The target is a bacterial GyrI-like small molecule binding domain-containing protein.

Target sequence: MADQKVLQVEARGEPGVVGGQAFGLLFKTYFQLKGVPKGPKQPAPRARWPQSLDTPKDQWVGRYAMPVPDSVDSLPSQEARGSGLPAEITTWRYGEVAEILHVGPYDREEPTVQRLTQFIKDGGYRILGEHEEEYIKGPGMFSKGNPQEYLTIIRYRVSKTQ

Starting minibinder sequence: MEFNLKEYMKKEYGMTDEEIEEWIRNKVRERFLDEDDEEAYREIIENGDALAIRGPDGSKLAVELVPRR

Here is the predicted structure of the unmutated complex.
Amino acid sequence: MADQKVLQVEARGEPGVVGGQAFGLLFKTYFQLKGVPKGPKQPAPRARWPQSLDTPKDQWVGRYAMPVPDSVDSLPSQEARGSGLPAEITTWRYGEVAEILHVGPYDREEPTVQRLTQFIKDGGYRILGEHEEEYIKGPGMFSKGNPQEYLTIIRYRVSKTQ
Amino acid sequence: MEFNLKEYMKKEYGMTDEEIEEWIRNKVRERFLDEDDEEAYREIIENGDALAIRGPDGSKLAVELVPRR
């Protein structure tokens, strides 16, 4: 995957607790930007957690992001955004990635991650980076629905082992 | 207040429920399918066994579509 310029919001805390506020600010800010794809062409939101997955979740710092075109250089004023959460325009590095579609509730991701990890190992790759998710269908984005129907892409940056 | 992306897409861009579902399908298809195959899409959604490795340019270096047991 190519490196991707993003609008990013940081929020400390368990994703299930703080994610709604983080995504709310993310979307409010994104839709104020000029020259971004909207409606049918808009991208799905992403998130990254640079902490080890065995870190207590209340200590996680999540980076919640929307892809933006390279032409986007600045944010709206903090007053127009309406939140004190840290926000910035930055670039997420990618390169080689491995990804799996998780179907169902967020609290059942562990078996899906294990399948992805085995697939990475069997392909002769190793994990390079933080846990990343891309949200195709979920509660904070598409209203309260059936959790069994949630769609989340789980992604890691990888490299070929020699 | 919680921001609702679906209601925003409907209100601000006039997207129907069908157009939103197509947006969802297209996000899955562009990652894991080479063509518009409704049966393959259903298999992925029902079983969740779609995996890919992508190169730096986004090309699919490996793809696995395997039903769960």

All structures and binding outcomes described here are computed predictions, not experimental measurements.

## Variant 1: M9F

M9F, in the binder's first helix, leaves predicted binding about the same as in the starting design. The methionine only grazes target G39 and Q42, whereas the phenylalanine ring rests against both. The closer contact brings no clear benefit by itself, and the starting sequence remains the working design.

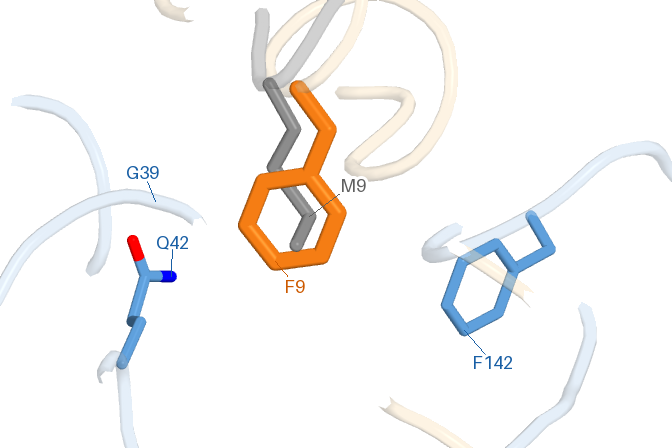
M9F beside target G39, Q42 and F142, with the old side chain in gray, the new one in orange and target residues in blue. The close-ups each come from a single predicted structure, whose polar contacts are dashed; the discussion ignores those that don't recur across predictions.

## Variant 2: I24L

I24L, in the second helix, ranks worse and is dropped. Leucine keeps the isoleucine's contacts with target I136 and K137 and adds F142, but binder E21 loses its salt bridge to target K137. Moving the side chain's branch point may disturb that charge pair, at a cost the added hydrophobic contact does not repay.

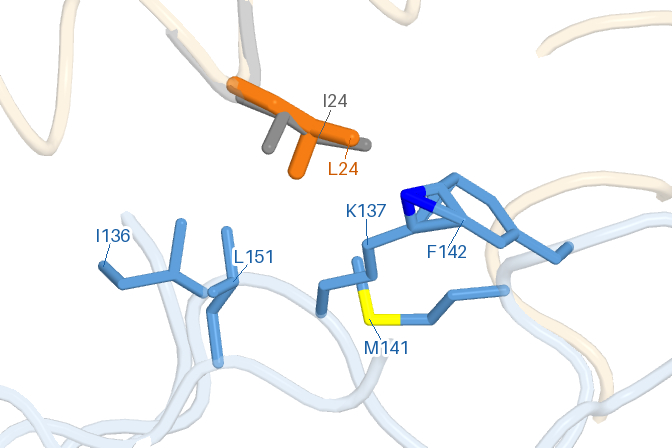
I24L among target I136, K137, M141, F142 and L151.

## Variant 3: L5Y

The calculation neither favors nor disfavors L5Y, in the first helix. Like leucine, tyrosine touches target F27. It also reaches target M141 and F142, hydrogen-bonds to Q42 and makes a backbone hydrogen bond with G140. These additions do not translate into a better ranking, so L5 stays.

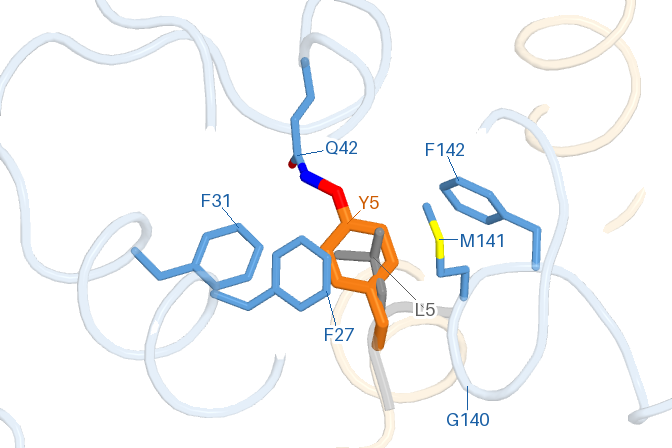
L5Y with target F27, F31, Q42, G140, M141 and F142.

## Variant 4: F32M

Predicted binding is weaker with F32M, in the second helix. Phenylalanine sits against target E99, I100, L101 and I153, while methionine holds no stable contact. Binder K27 also loses its hydrogen bond to the backbone of target Q42. This largely hydrophobic patch appears to suit a broad, rigid ring better than a flexible chain, and F32 is retained.

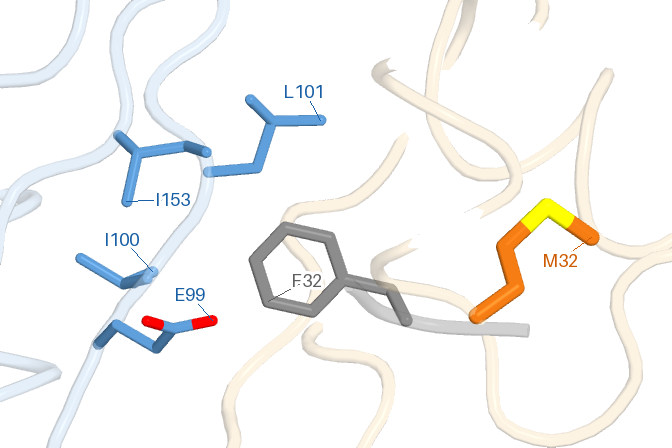
F32M near target E99, I100, L101 and I153.

## Variant 5: M9F and R54I

Together, M9F and R54I rank better, and both enter the working design. Binder F9 leans on target Q42. In the first strand, I54 gives up the arginine's salt bridge to target E99, but still touches V97 and E99, keeps the backbone hydrogen bond with V97 and adds contact with target M1.

Since M9F alone makes little difference, the gain probably comes from R54I, by itself or in concert with F9. Isoleucine's preference for strands may help support the backbone pairing.

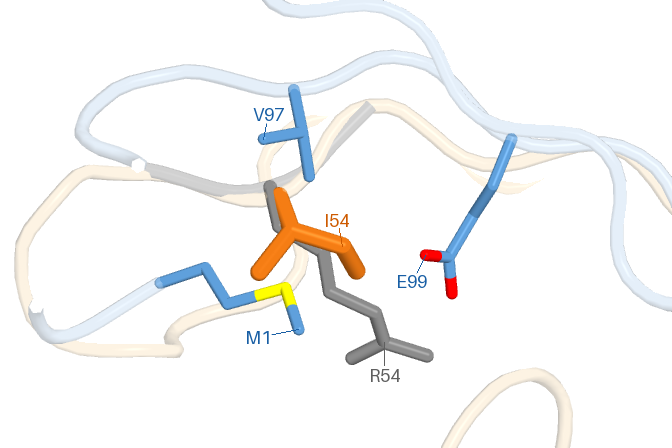
R54I alongside target M1, V97 and E99.

## Variant 6: Y13T

Y13T, in the loop after the first helix, ranks level with the working design and is not adopted. Tyrosine touches target K38 and G39, while the smaller threonine touches F31 and G39. Binder E12 also reaches target F31. The exchange suggests that the aromatic ring is dispensable here.

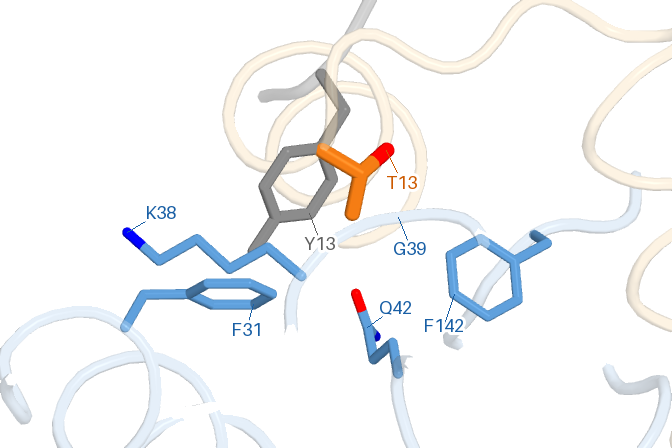
Y13T near target F31, K38, G39, Q42 and F142.

## Variant 7: N4L and L51H

The pair N4L and L51H is disfavored by the calculation, and neither is kept. In the N-terminal loop, L4 trades the asparagine's hydrogen bond to target S143 for contacts with G140 and M141. In the first strand, H51 still meets target I100 and F119 but loses L116. A polar ring may fit that hydrophobic surface poorly, although the effects of the two changes cannot be separated.

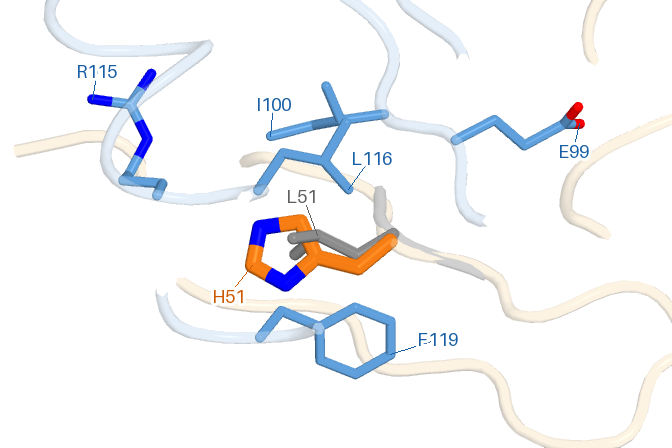
L51H with target E99, I100, R115, L116 and F119.

## Variant 8: W23Y and K27I

With W23Y and K27I in the second helix, predicted binding is essentially unchanged. Y23 preserves the tryptophan's contact with target P40 and its hydrogen bond to the Q42 backbone, while touching Q42 and F142 in place of A44 and I136. Binder I27 keeps target I136 but loses the lysine's P43 contact and Q42 hydrogen bond. New contacts from binder L5 may offset these losses. Neither change is carried forward.

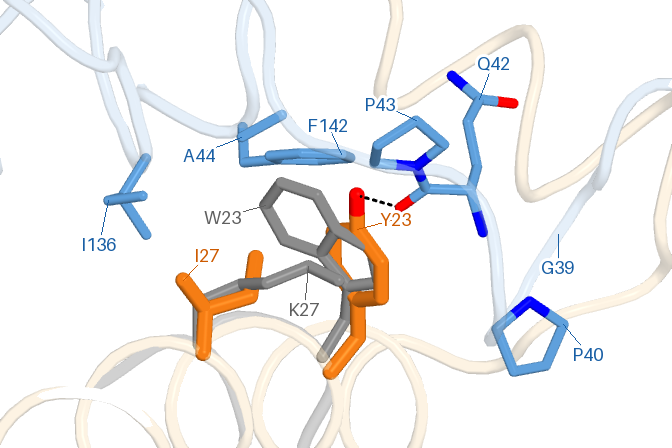
W23Y and K27I beside target P40, Q42, P43, A44, I136 and F142.

## Variant 9: N4E

N4E has no clear effect on the ranking and is set aside. The glutamate lies against target G140 instead of hydrogen-bonding to S143, and binder F3 and E12 gain contacts with target F23 and F31, respectively. The loop's original hydrogen bond therefore seems replaceable.

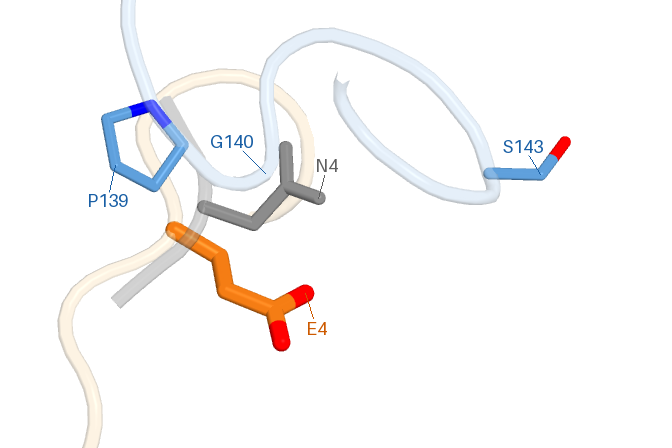
N4E next to target P139, G140 and S143.

## Variant 10: K6R

K6R, in the first helix, weakens predicted binding and is discarded. Lysine has no persistent target contact here. Arginine touches target F142, hydrogen-bonds to its backbone and forms a main-chain hydrogen bond with M141. These apparently helpful contacts do not explain the result.

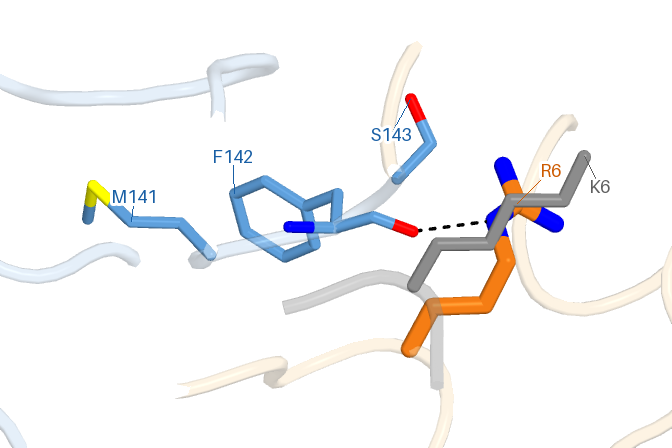
K6R beside target M141, F142 and S143.

## Variant 11: F9L and D57N

Combining F9L with D57N ranks far worse, so both are rejected. In the working design, F9 rests on target Q42, and the loop residue D57 only brushes target M1. The variant cannot be placed reliably on the target, which leaves its contacts unknown. Losing the ring, the negative charge or both could be responsible.

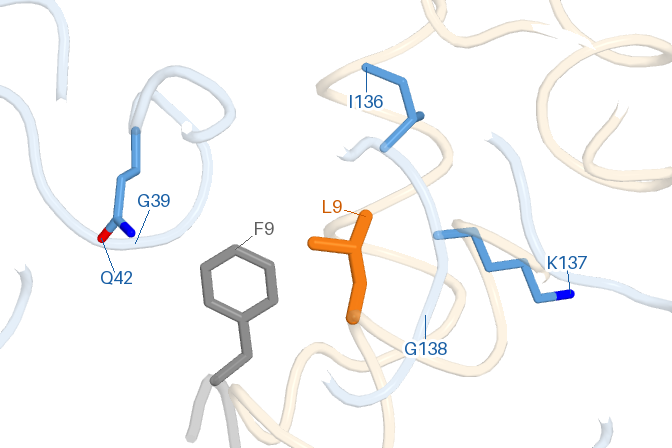
F9L, with the variant laid onto the earlier design's pose, near target G39, Q42, I136, K137 and G138.

## Variant 12: K27W

The calculation strongly disfavors K27W, and K27 stays. Lysine lies along target P43 and I136 and hydrogen-bonds to the Q42 backbone, whereas the tryptophan variant has no dependable binding arrangement. Isoleucine is tolerated here alongside W23Y, so the indole's bulk is a likelier cause than the loss of lysine's charge or hydrogen bond.

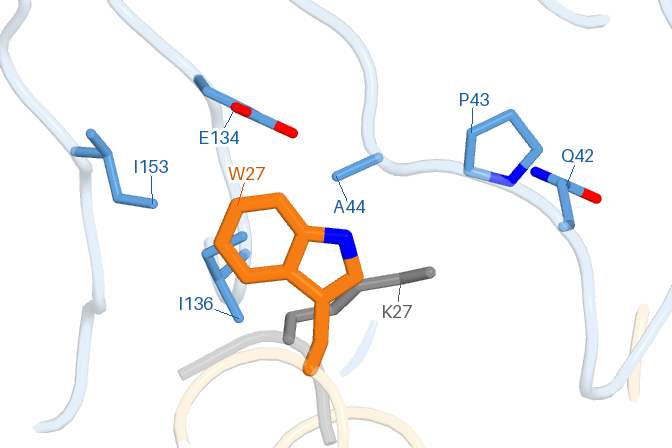
K27W with target Q42, P43, A44, E134, I136 and I153.

## Variant 13: G48L

Predicted binding is stronger with G48L, which joins the working design. Neither glycine nor leucine makes a lasting target contact from this position in the first strand, although binder L51 gains contact with target R115. The effect is probably indirect: replacing a flexible glycine may steady the strand that pairs with the target.

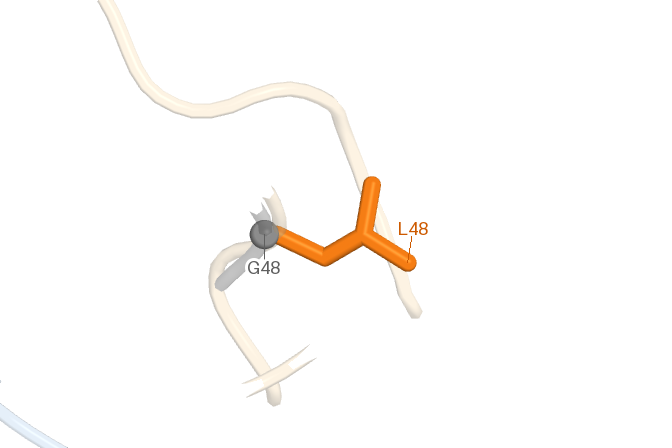
G48L, with no target residue close enough to be drawn.

## Variant 14: Y13D

Y13D is favored by the calculation and is carried forward. Aspartate gives up the tyrosine's contacts with target K38 and G39 and forms no stable ones of its own.

The surrounding interface rearranges. Binder F3 leaves target F27 and meets Y106, while binder F9 loses target G39 and Q42. Binder L5 gains contact with target G138 and a backbone hydrogen bond with P139. Since threonine also removes the ring without a benefit, aspartate's charge or backbone preferences may be what lets the N-terminal segment settle differently.

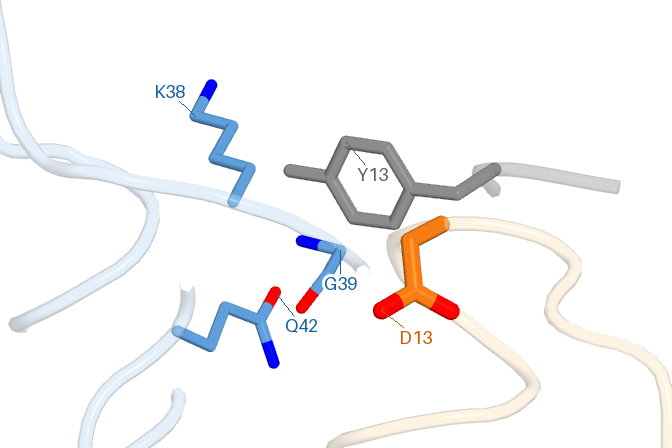
Y13D near target K38, G39 and Q42.

## Variant 15: E2R and D49G

E2R with D49G makes predicted binding far weaker, and neither is adopted. Binder position 2 stays peripheral, skimming target G16 and, as arginine, G20. In the first strand, glycine loses the aspartate's contact with target I100 and its salt bridge to R115. The recently gained contacts of binder F3 and L5 also disappear. A lost charge pair and a looser strand are plausible causes, but D49G is not tested alone.

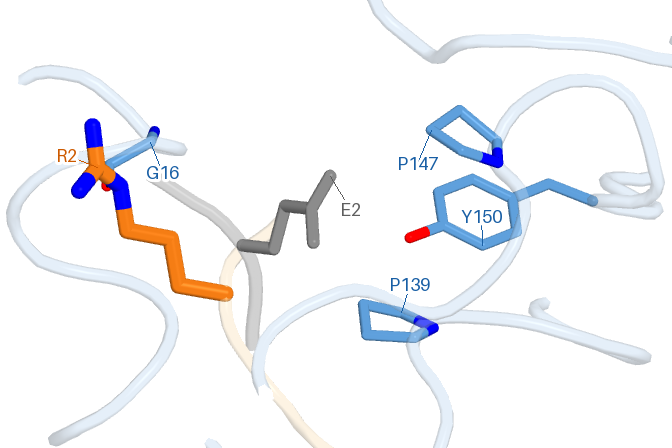
E2R with target G16, P139, P147 and Y150.

## Variant 16: L51Y

L51Y ranks about the same as the working design, which keeps its leucine. Both side chains contact target I100, R115, L116 and F119, so the patch appears to accommodate an aromatic ring without rewarding it. Elsewhere, binder V66 and P67 lose their interactions with target R115, and binder R68 comes close to that like charge.

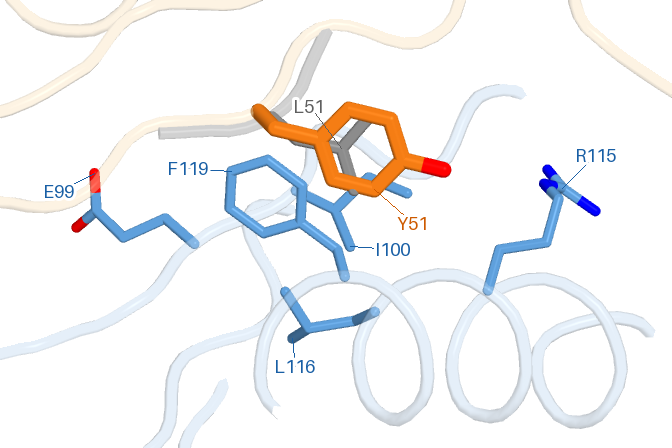
L51Y among target E99, I100, R115, L116 and F119.

## The final design and the target's preferences

The best design overall carries M9F, Y13D, G48L and R54I. It ranks far better than the starting design, and its interface is predicted with confidence.

Final minibinder sequence: MEFNLKEYFKKEDGMTDEEIEEWIRNKVRERFLDEDDEEAYREIIENLDALAIIGPDGSKLAVELVPRR

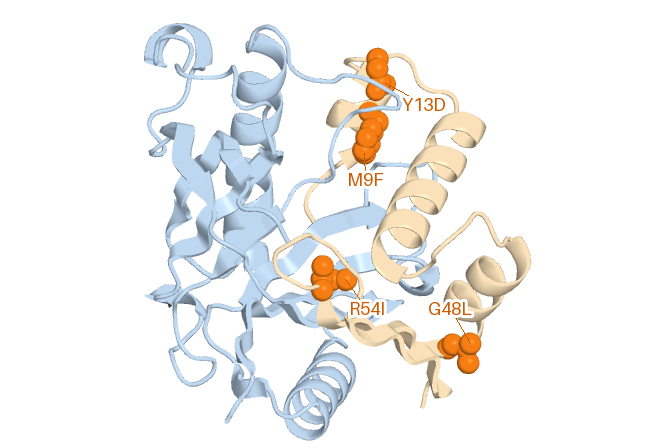
The final complex, with the target in pale blue, the binder in pale orange and side chains that differ from the start as orange spheres.

The predictions favor a binder strand whose backbone pairs with target L101, E99 and V97 through positions 50, 52 and 54. Hydrophobic side chains suit this strand: leucine or tyrosine at 51 against target I100, L116 and F119, and isoleucine at 54 beside target V97. Leucine is preferred to glycine at binder position 48, and the best design retains D49 opposite target R115.

In the binder's second helix, the predictions favor phenylalanine at 32 against target L101 and I153, and isoleucine at 24 with the salt bridge from E21 to target K137 intact. An aromatic hydrogen-bond donor at 23 and lysine at 27 engage the backbone of target Q42. Nearer the binder's N-terminus, F3, L5, Y8 and F9 cover a hydrophobic surface that includes target F23, F27, F31 and M141, and aspartate is favored at loop position 13.

The calculation argues against tryptophan at binder position 27 above all other single changes, and also against methionine at 32, leucine at 24 and arginine at 6. N4L with L51H, F9L with D57N, and E2R with D49G are disfavored as pairs. Added contacts alone are a poor guide to stronger predicted binding on this target.